Minibinder mutants against ribosome-binding factor A

Target, bacterial ribosome-binding factor A: MAKIRTGRVGEQIKKELSLLIQTELKDPRIGFITVTGVDVTNDLSQAKVYLSVLGDEEQKTSSLKALDKANGYLRSELGKRIRLRHIPELIFKIDESIAYGSRIEKLLSDIDKDEK

Starting minibinder: HEEEEEDAEELINELIDVFDELIIQLIRLVRAKKQGGKKSKKEIKEIKKEIKKLIKIGKKIAKKLKKISDSKRVIRLIKRFDQIVELIKEAQ

Predicted structure:
Amino acid sequence: MAKIRTGRVGEQIKKELSLLIQTELKDPRIGFITVTGVDVTNDLSQAKVYLSVLGDEEQKTSSLKALDKANGYLRSELGKRIRLRHIPELIFKIDESIAYGSRIEKLLSDIDKDEK
Amino acid sequence: HEEEEEDAEELINELIDVFDELIIQLIRLVRAKKQGGKKSKKEIKEIKKEIKKLIKIGKKIAKKLKKISDSKRVIRLIKRFDQIVELIKEAQ
Repeated sequence: MAKIRTGRVGEQIKKELSLLIQTELKDPRIGFITVTGVDVTNDLSQAKVYLSVLGDEEQKTSSLKALDKANGYLRSELGKRIRLRHIPELIFKIDESIAYGSRIEKLLSDIDKDEK
Repeated sequence: HEEEEEDAEELINELIDVFDELIIQLIRLVRAKKQGGKKSKKEIKEIKKEIKKLIKIGKKIAKKLKKISDSKRVIRLIKRFDQIVELIKEAQ
């Protein structure tokens, strides 16, 4: 029961955050970011929001700062769009693994096939 | 009225999907260029090819959106899409 609901809550949050971030946030420090995943804790108290950020470490820091400043706004807007008694606390994290993990695995596979 | 809002909402979500995928492909492109080598050059070609397709699709969606909506969110989304397209042109 609870596990199915947290999975659906995570997907709903991801969808609505993507809309809000790309259409409503005006802070230029955001830069170009996308939500790559949302993991909600079993007690629904926290949502870990994973982000991919275009840019260097300074840009990643600036994007996180801007999102942290927008946290209350984003949570309030989620409450209007998602029918939950309680919207989880949003914790923004950089997803370093998408391009790195996927690309390394694919590169290793391609090398094996191309090498002799 | 409600049918036009539903059409605009669908196009907004489609443009966001294109925009998000462009960001992912740009991140992959930057990292592939840093690595170098024979496999990176092949990967760079494929990423650039995908970026070109995404830009074409996004421009079509943006054109349709402009025809049916002048809301602030549509104007902002299209402006952001145009900005990432300009960034891509400068990066090439």

All structures and binding outcomes here are computed predictions, not measurements.

1. Predicted affinity for the Ile27Val/Ile84Val mutant goes down from the starting design. In binder helix 1, Ile27 lies against target Ser52, Val53 and Leu54; the shorter valine keeps only Leu54 of these and picks up Ile98 as the pose shifts. In helix 3, Val84 still meets target Phe32. Each swap removes a carbon, so looser packing is a plausible cause. The starting design remains the current lead.

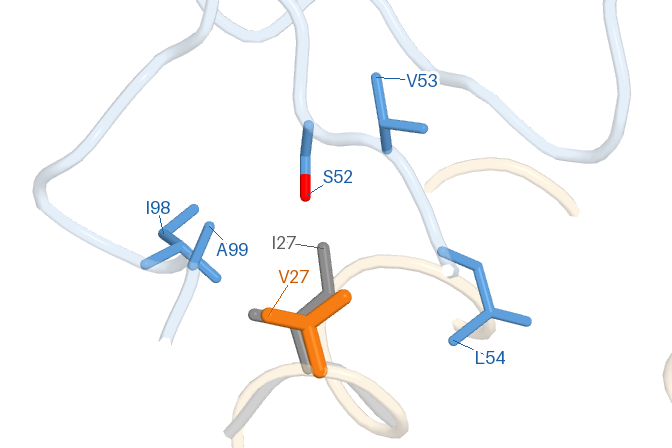
Ile27Val near target Ser52, Val53, Leu54 and Ile98, with the old side chain in gray overlaid on the new pose, the new one in orange and target residues in blue. In every panel, a dashed line is a polar contact in that particular model; a bond that most other predictions lack is treated as absent in the text.

2. Ile12Phe/Arg31Gln/Arg80Tyr is predicted to underperform the current lead by a wide margin. No reliable pose emerges. In the lead, Ile12 grazes target Leu19 and Thr23, Arg31 rests on target Ala99, and Arg80 in helix 3 lies on target Phe32 while hydrogen bonding to the Gly31 backbone. Tyrosine may be unable to copy that double role, though no swap is isolated.

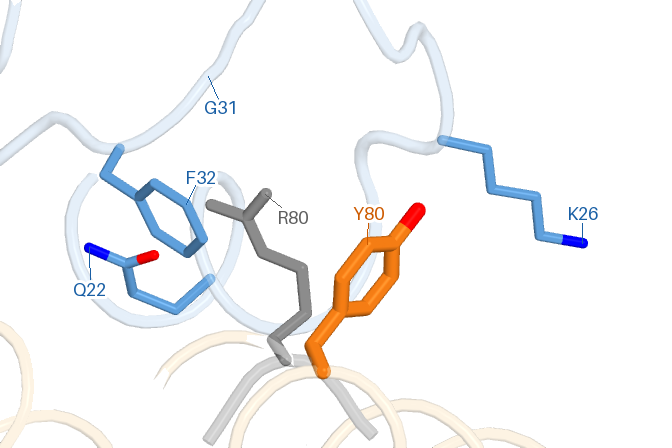
Arg80Tyr overlaid on the lead's pose, with target Gln22, Lys26, Gly31 and Phe32.

3. The expected effect of Glu43Gly/Arg80Leu on affinity is strongly detrimental. Again the binder cannot be placed with confidence. Leucine has no side-chain donor to replace the bond from Arg80 to the target backbone. Glu43 makes no lasting target contact, but glycine there could also weaken binder helix 2.

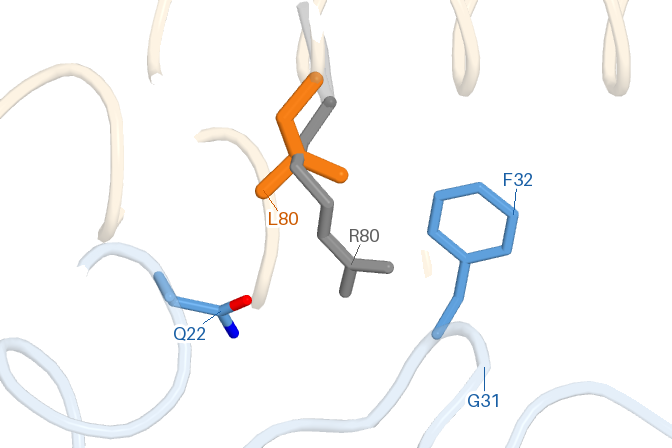
Arg80Leu overlaid on the lead's pose, with target Gln22, Gly31 and Phe32.

4. Predicted affinity for Arg31Met/Lys39Met/Leu77Tyr goes down sharply. Met31 removes a positive charge near target Lys60, Met39 reaches target Lys106, and Tyr77 spreads from target Thr23 onto Leu19 and Gln22. The pose shifts and salt bridges form, but hydrogen bonds from binder Asp20 to target Gln22 and from binder Arg76 to the target Leu25 backbone disappear. The ring at 77 may be too bulky for its place against the target helix.

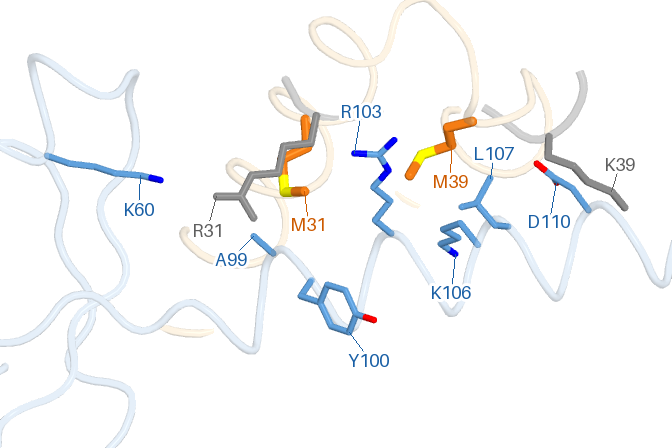
Arg31Met/Lys39Met with target Lys60, Ala99 and Lys106.

5. Phe19Tyr/Arg76Asn roughly matches the current lead in the prediction and is not kept. Tyr19 retains the ring's contacts with target Gln22 and Phe32. The shorter Asn76 bonds to the target backbone at Thr23 instead of Leu25 and leaves Lys26. In the shifted pose, binder Arg80 takes up a bond to that Leu25 backbone, which may compensate.

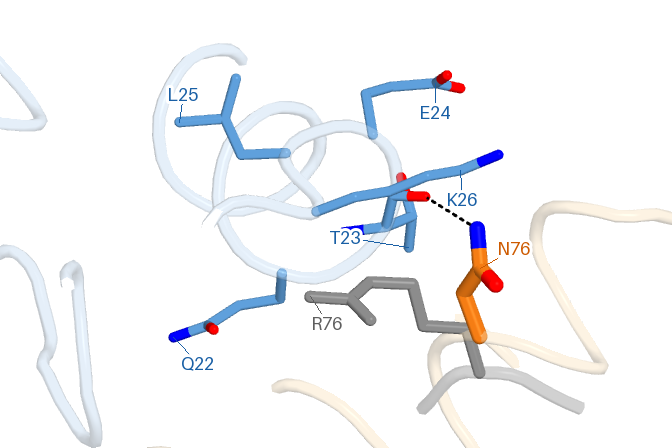
Arg76Asn beside the target stretch from Gln22 to Lys26.

6. The computed effect of Ile16Glu/Arg80Leu/Ile84Ala on affinity is severely detrimental. No dependable pose is found. Glu16 puts a charge where isoleucine met target Leu19 and Gln22, Leu80 cannot bond to the target Gly31 backbone, and Ala84 offers target Phe32 less surface. Any of these could contribute.

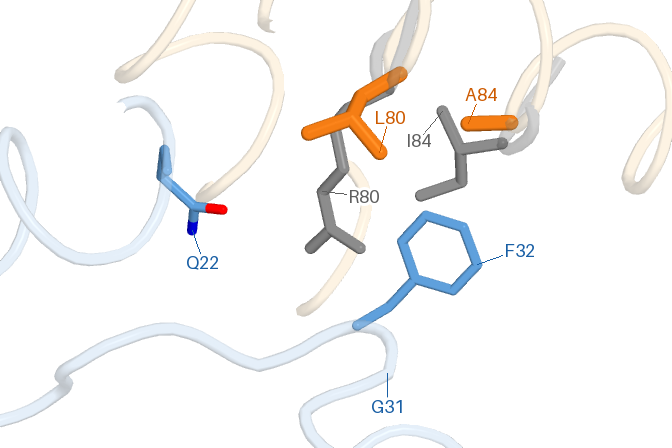
Arg80Leu/Ile84Ala overlaid on the lead's pose, with target Gln22, Gly31 and Phe32.

7. Predicted affinity for Glu43Asp/Leu77Phe falls steeply. Binder position 43 stays out of steady contact. Phe77 adds target Gln22 to the Thr23 contact, but the pose moves, and binder Arg76 loses its backbone bond and sits near the like charge of target Lys26. As in mutant 4, a ring at 77 seems to disturb its polar neighbors.

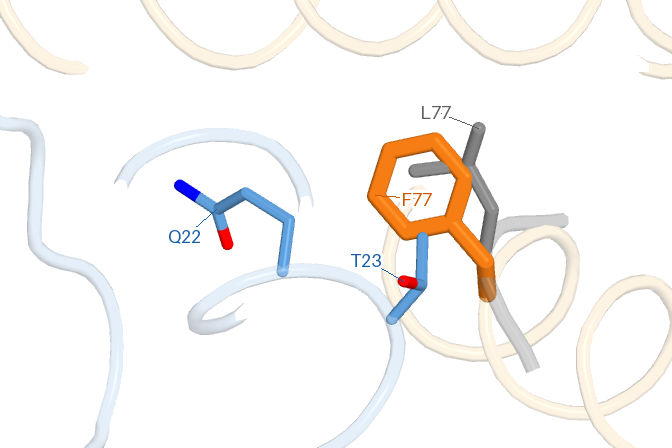
Leu77Phe with target Gln22 and Thr23.

8. Ile27Val/Arg80His is predicted to fall far behind the current lead. Its placement is too uncertain to read contacts. Valine trims the side chain covering target Ser52 to Leu54, and histidine lacks arginine's reach toward target Gly31. Val27 still allows a pose in mutant 1, whereas every mutant lacking Arg80 has none, so suspicion falls on position 80.

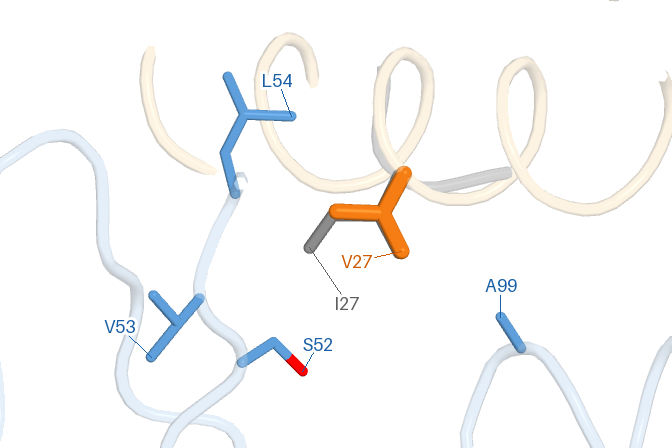
Ile27Val overlaid on the lead's pose, with target Ser52, Val53 and Leu54.

9. The expected effect of Ile23Asn/Leu87Ala on affinity is highly detrimental. Ile23 in helix 1 covers target Phe32, Ile33 and Thr34; asparagine drops Ile33 and bonds to the Phe32 backbone and Ser52. Ala87 no longer reaches target Phe32, and binder Asp20 loses its hydrogen bonds as the pose shifts. The new polar contacts apparently cannot repay the lost hydrophobic cover.

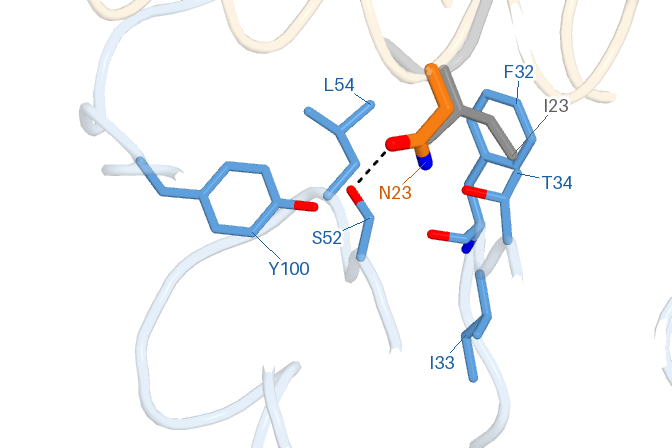
Ile23Asn with target Phe32, Ile33, Thr34 and Ser52, the old binder overlaid on the new pose.

10. Predicted affinity for Asn13Met/Ile23Leu/Arg76Met goes down. Met13 meets target Lys15, where asparagine only brushed Leu19, and Leu23 adds target Leu54 to the isoleucine's contacts. Met76 rests on target Thr23 but cannot bond to the Leu25 backbone. That missing bond or the altered branching at 23 may explain the decline and the shifted pose.

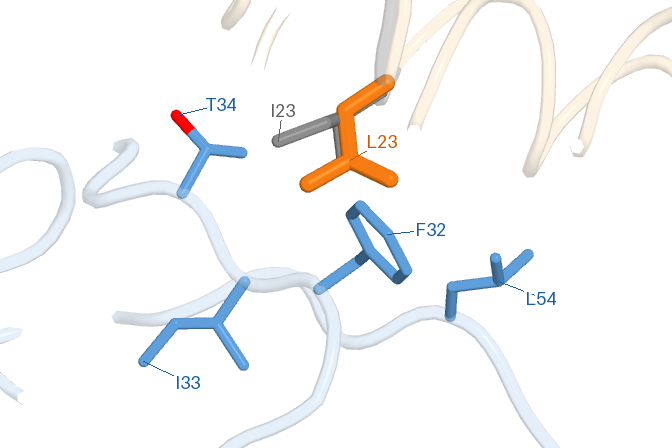
Ile23Leu with target Phe32, Ile33, Thr34 and Leu54, the old binder overlaid on the new pose.

11. Glu43Leu/Arg76Gln/Leu87Tyr is predicted to outperform the current lead. Gln76 keeps the bond to the target Leu25 backbone, adds Thr23, and lies against Lys26 without a like charge. Tyr87 spans target Phe32 and Leu54, where leucine reached only Phe32. Leu43 has no steady contact, and binder Arg31 gains a bond to the target Glu96 backbone. Less repulsion and broader packing are both plausible reasons. All three swaps carry forward as the current lead.

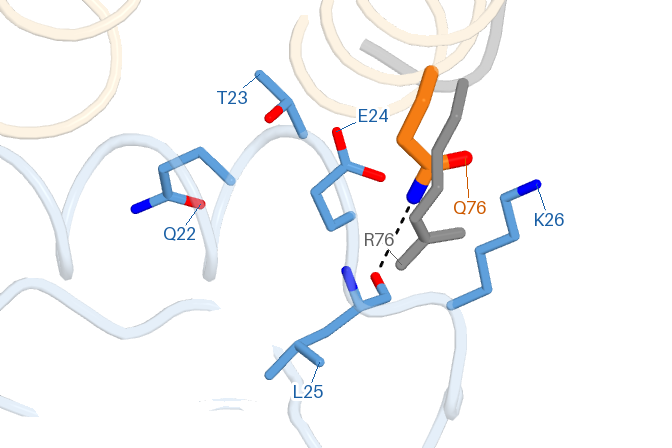
Arg76Gln with target Thr23, Leu25 and Lys26.

12. The computed effect of Phe19Tyr/Leu77Phe on the new lead's affinity is strongly detrimental. Leu77 only skims target Gln22 and Thr23, while phenylalanine presses on both and on Leu19. Tyr19 bonds to target Gln22 but leaves Phe32, and binder Ile16 and Asp20 lose their hold on Gln22. Since mutant 5 tolerates Tyr19, the ring at 77 is the likelier cause.

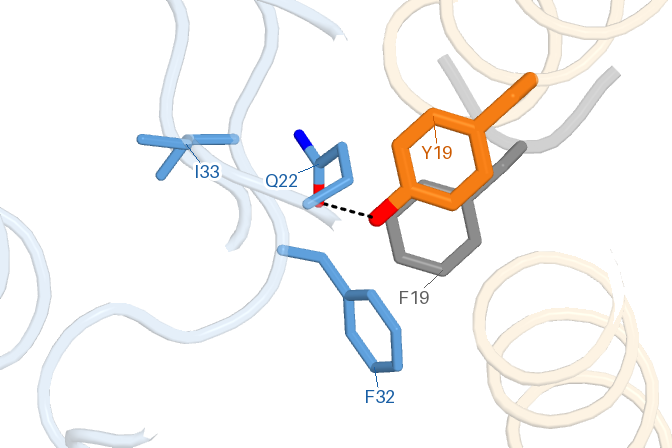
Phe19Tyr with target Gln22, Phe32 and Ile33.

13. Predicted affinity for Ile23Leu/Ile84Leu drops sharply. Leu23 again adds target Leu54, and Leu84 stays on target Phe32. Elsewhere, binder Ile16 and Asp20 lose contacts with target Gln22, and binder Ile24 leaves target Thr34. Both swaps preserve size and hydrophobicity, which suggests that side-chain shape matters around this patch.

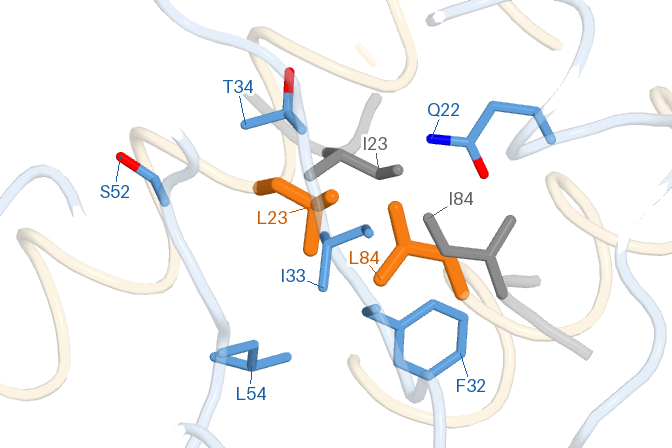
Ile23Leu/Ile84Leu with target Gln22, Phe32, Thr34 and Leu54.

14. Glu9Met/Tyr87Arg is predicted to underperform the current lead heavily. It yields no trustworthy pose. Glu9 is peripheral, just brushing target Leu19, whereas Tyr87 covers target Phe32 and Leu54. Placing a charge against that nonpolar pair is the more probable problem.

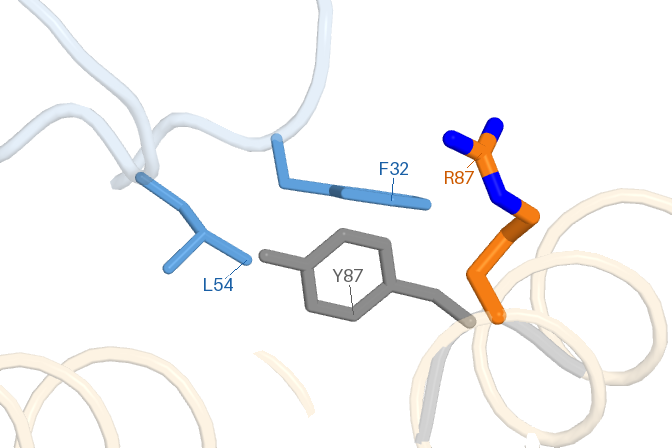
Tyr87Arg overlaid on the lead's pose, with target Phe32 and Leu54.

15. The expected effect of Ile23Leu/Leu43Thr on affinity is severely detrimental. Leu23 keeps target Phe32, Ile33 and Thr34 and adds Leu54, while position 43 has no steady contact before or after. The contacts do not explain the loss. Leu23 recurs in poorer mutants, but threonine's low helix propensity could matter too.

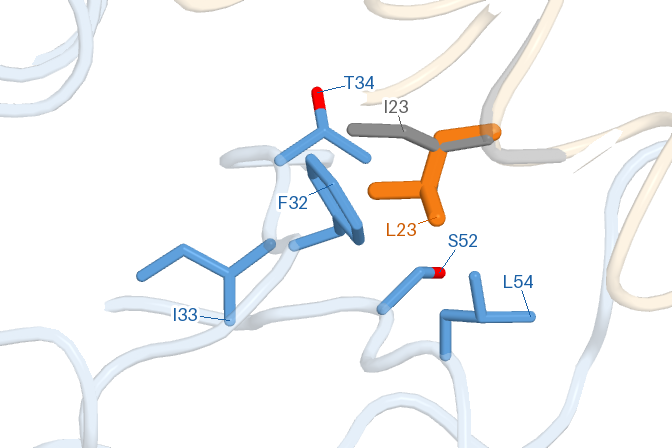
Ile23Leu with target Phe32, Ile33, Thr34 and Leu54, the old binder overlaid on the new pose.

16. Predicted affinity for Phe19Met/Ile24Phe goes far down. Met19 keeps target Gln22 but loses Phe32, and Phe24 meets target Arg103 instead of Thr34. Binder Ile16 and Asp20 also lose contacts with target Gln22. Together the swaps appear to loosen the seating of helix 1.

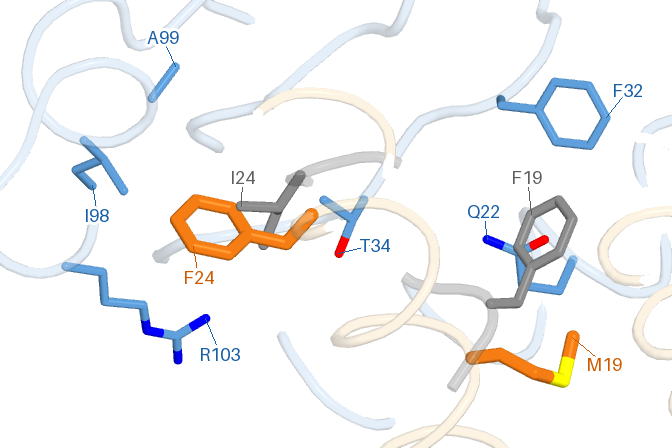
Phe19Met/Ile24Phe with target Gln22, Phe32, Thr34 and Arg103.

17. Gln83Tyr/Tyr87Asp trails the current lead by a large predicted margin. Tyr83 touches target Phe32 as glutamine does, but the short, charged Asp87 hardly reaches target Phe32 or Leu54. A ring one helical turn away apparently cannot replace the cover from position 87.

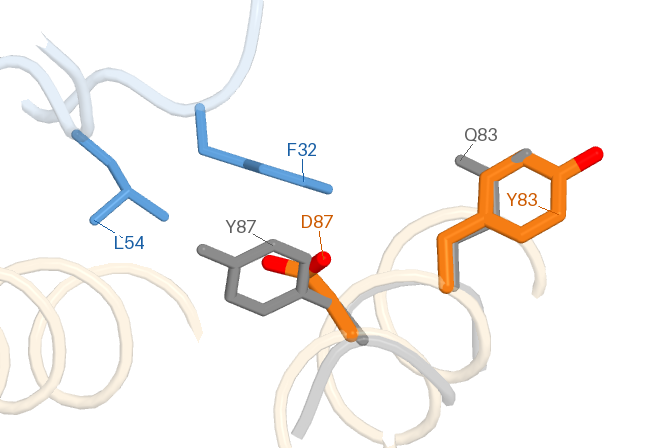
Gln83Tyr/Tyr87Asp with target Phe32 and Leu54, the old binder overlaid on the new pose.

18. The expected effect of Phe19Tyr/Asp20Ser on affinity is beneficial. Tyr19 stays on target Gln22 and Phe32, while Ser20 keeps the hydrogen bond to target Thr34 and gives up the one to Gln22. Binder Ile24 leaves that threonine, and binder Arg80 moves off target Gly31 and Phe32 to bond with the backbone of Ile21 and Gln22. The small, neutral serine may suit this rearrangement, though it is not tested apart from Tyr19. Both swaps join the current lead.

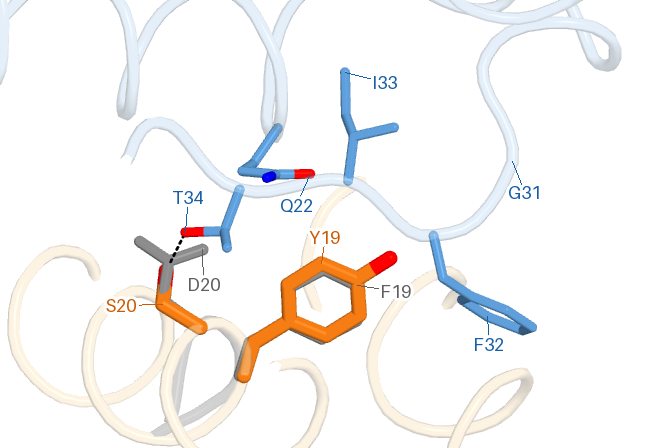
Phe19Tyr/Asp20Ser with target Gln22, Gly31, Phe32 and Thr34, the old binder overlaid on the new pose.

19. Predicted affinity for Lys39Leu/Arg73Pro stays about the same. Leu39 reaches target Ile111, where lysine has no steady partner, and Pro73 keeps the arginine's contact with target Thr23. Binder Arg28 also gains target Ile104. These added contacts bring no clear computed benefit, and neither swap is kept.

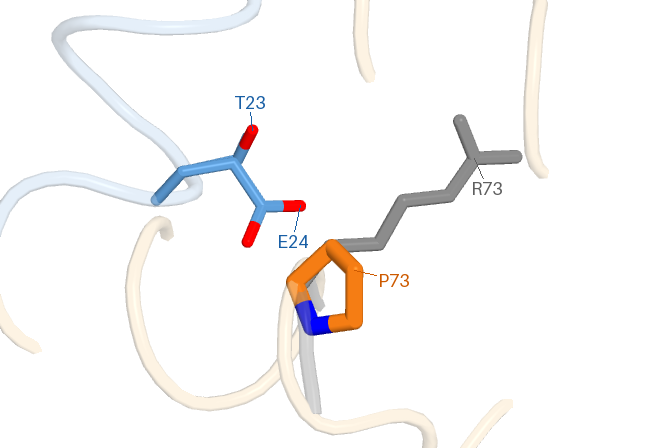
Arg73Pro with target Thr23 and Glu24, the old binder overlaid on the new pose.

The best design overall is mutant 18, which carries Phe19Tyr/Asp20Ser/Glu43Leu/Arg76Gln/Leu87Tyr. It is predicted to bind better than the start, with a confidently modelled interface.

Final sequence: HEEEEEDAEELINELIDVYSELIIQLIRLVRAKKQGGKKSKKLIKEIKKEIKKLIKIGKKIAKKLKKISDSKRVIQLIKRFDQIVEYIKEAQ

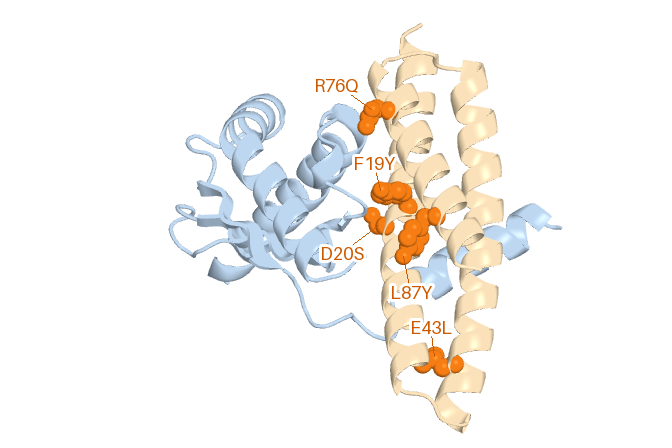
The final complex, with the target in pale blue, the binder in pale orange and side chains that differ from the start as orange spheres.

The predictions favor close hydrophobic cover of target Phe32, Leu54 and the adjoining strands. Binder helix 1 supplies an aromatic ring at 19 along with Ile23, Leu26 and Ile27, and helix 3 adds Ile84 and a tyrosine at 87 that spans Phe32 and Leu54. Binder Ile16 rests on the target helix at Leu19 and Gln22. Around this core, the favored polar groups are a small hydrogen-bonding residue at 20 for target Thr34, a neutral amide at 76 beside target Leu25 and Lys26, and arginine at 80, whose long side chain can donate hydrogen bonds to the target backbone.

The predictions disfavor replacing binder Arg80, putting an aromatic ring at 77, placing small or charged residues at 87, and shortening or reshaping the isoleucines at 23, 27 and 84. Because the swaps come in groups, these preferences are inferences, firmest where several mutants agree. Extra contacts alone are a poor guide, and the favored designs add them while keeping both the cover over target Phe32 and hydrogen bonds to the target backbone.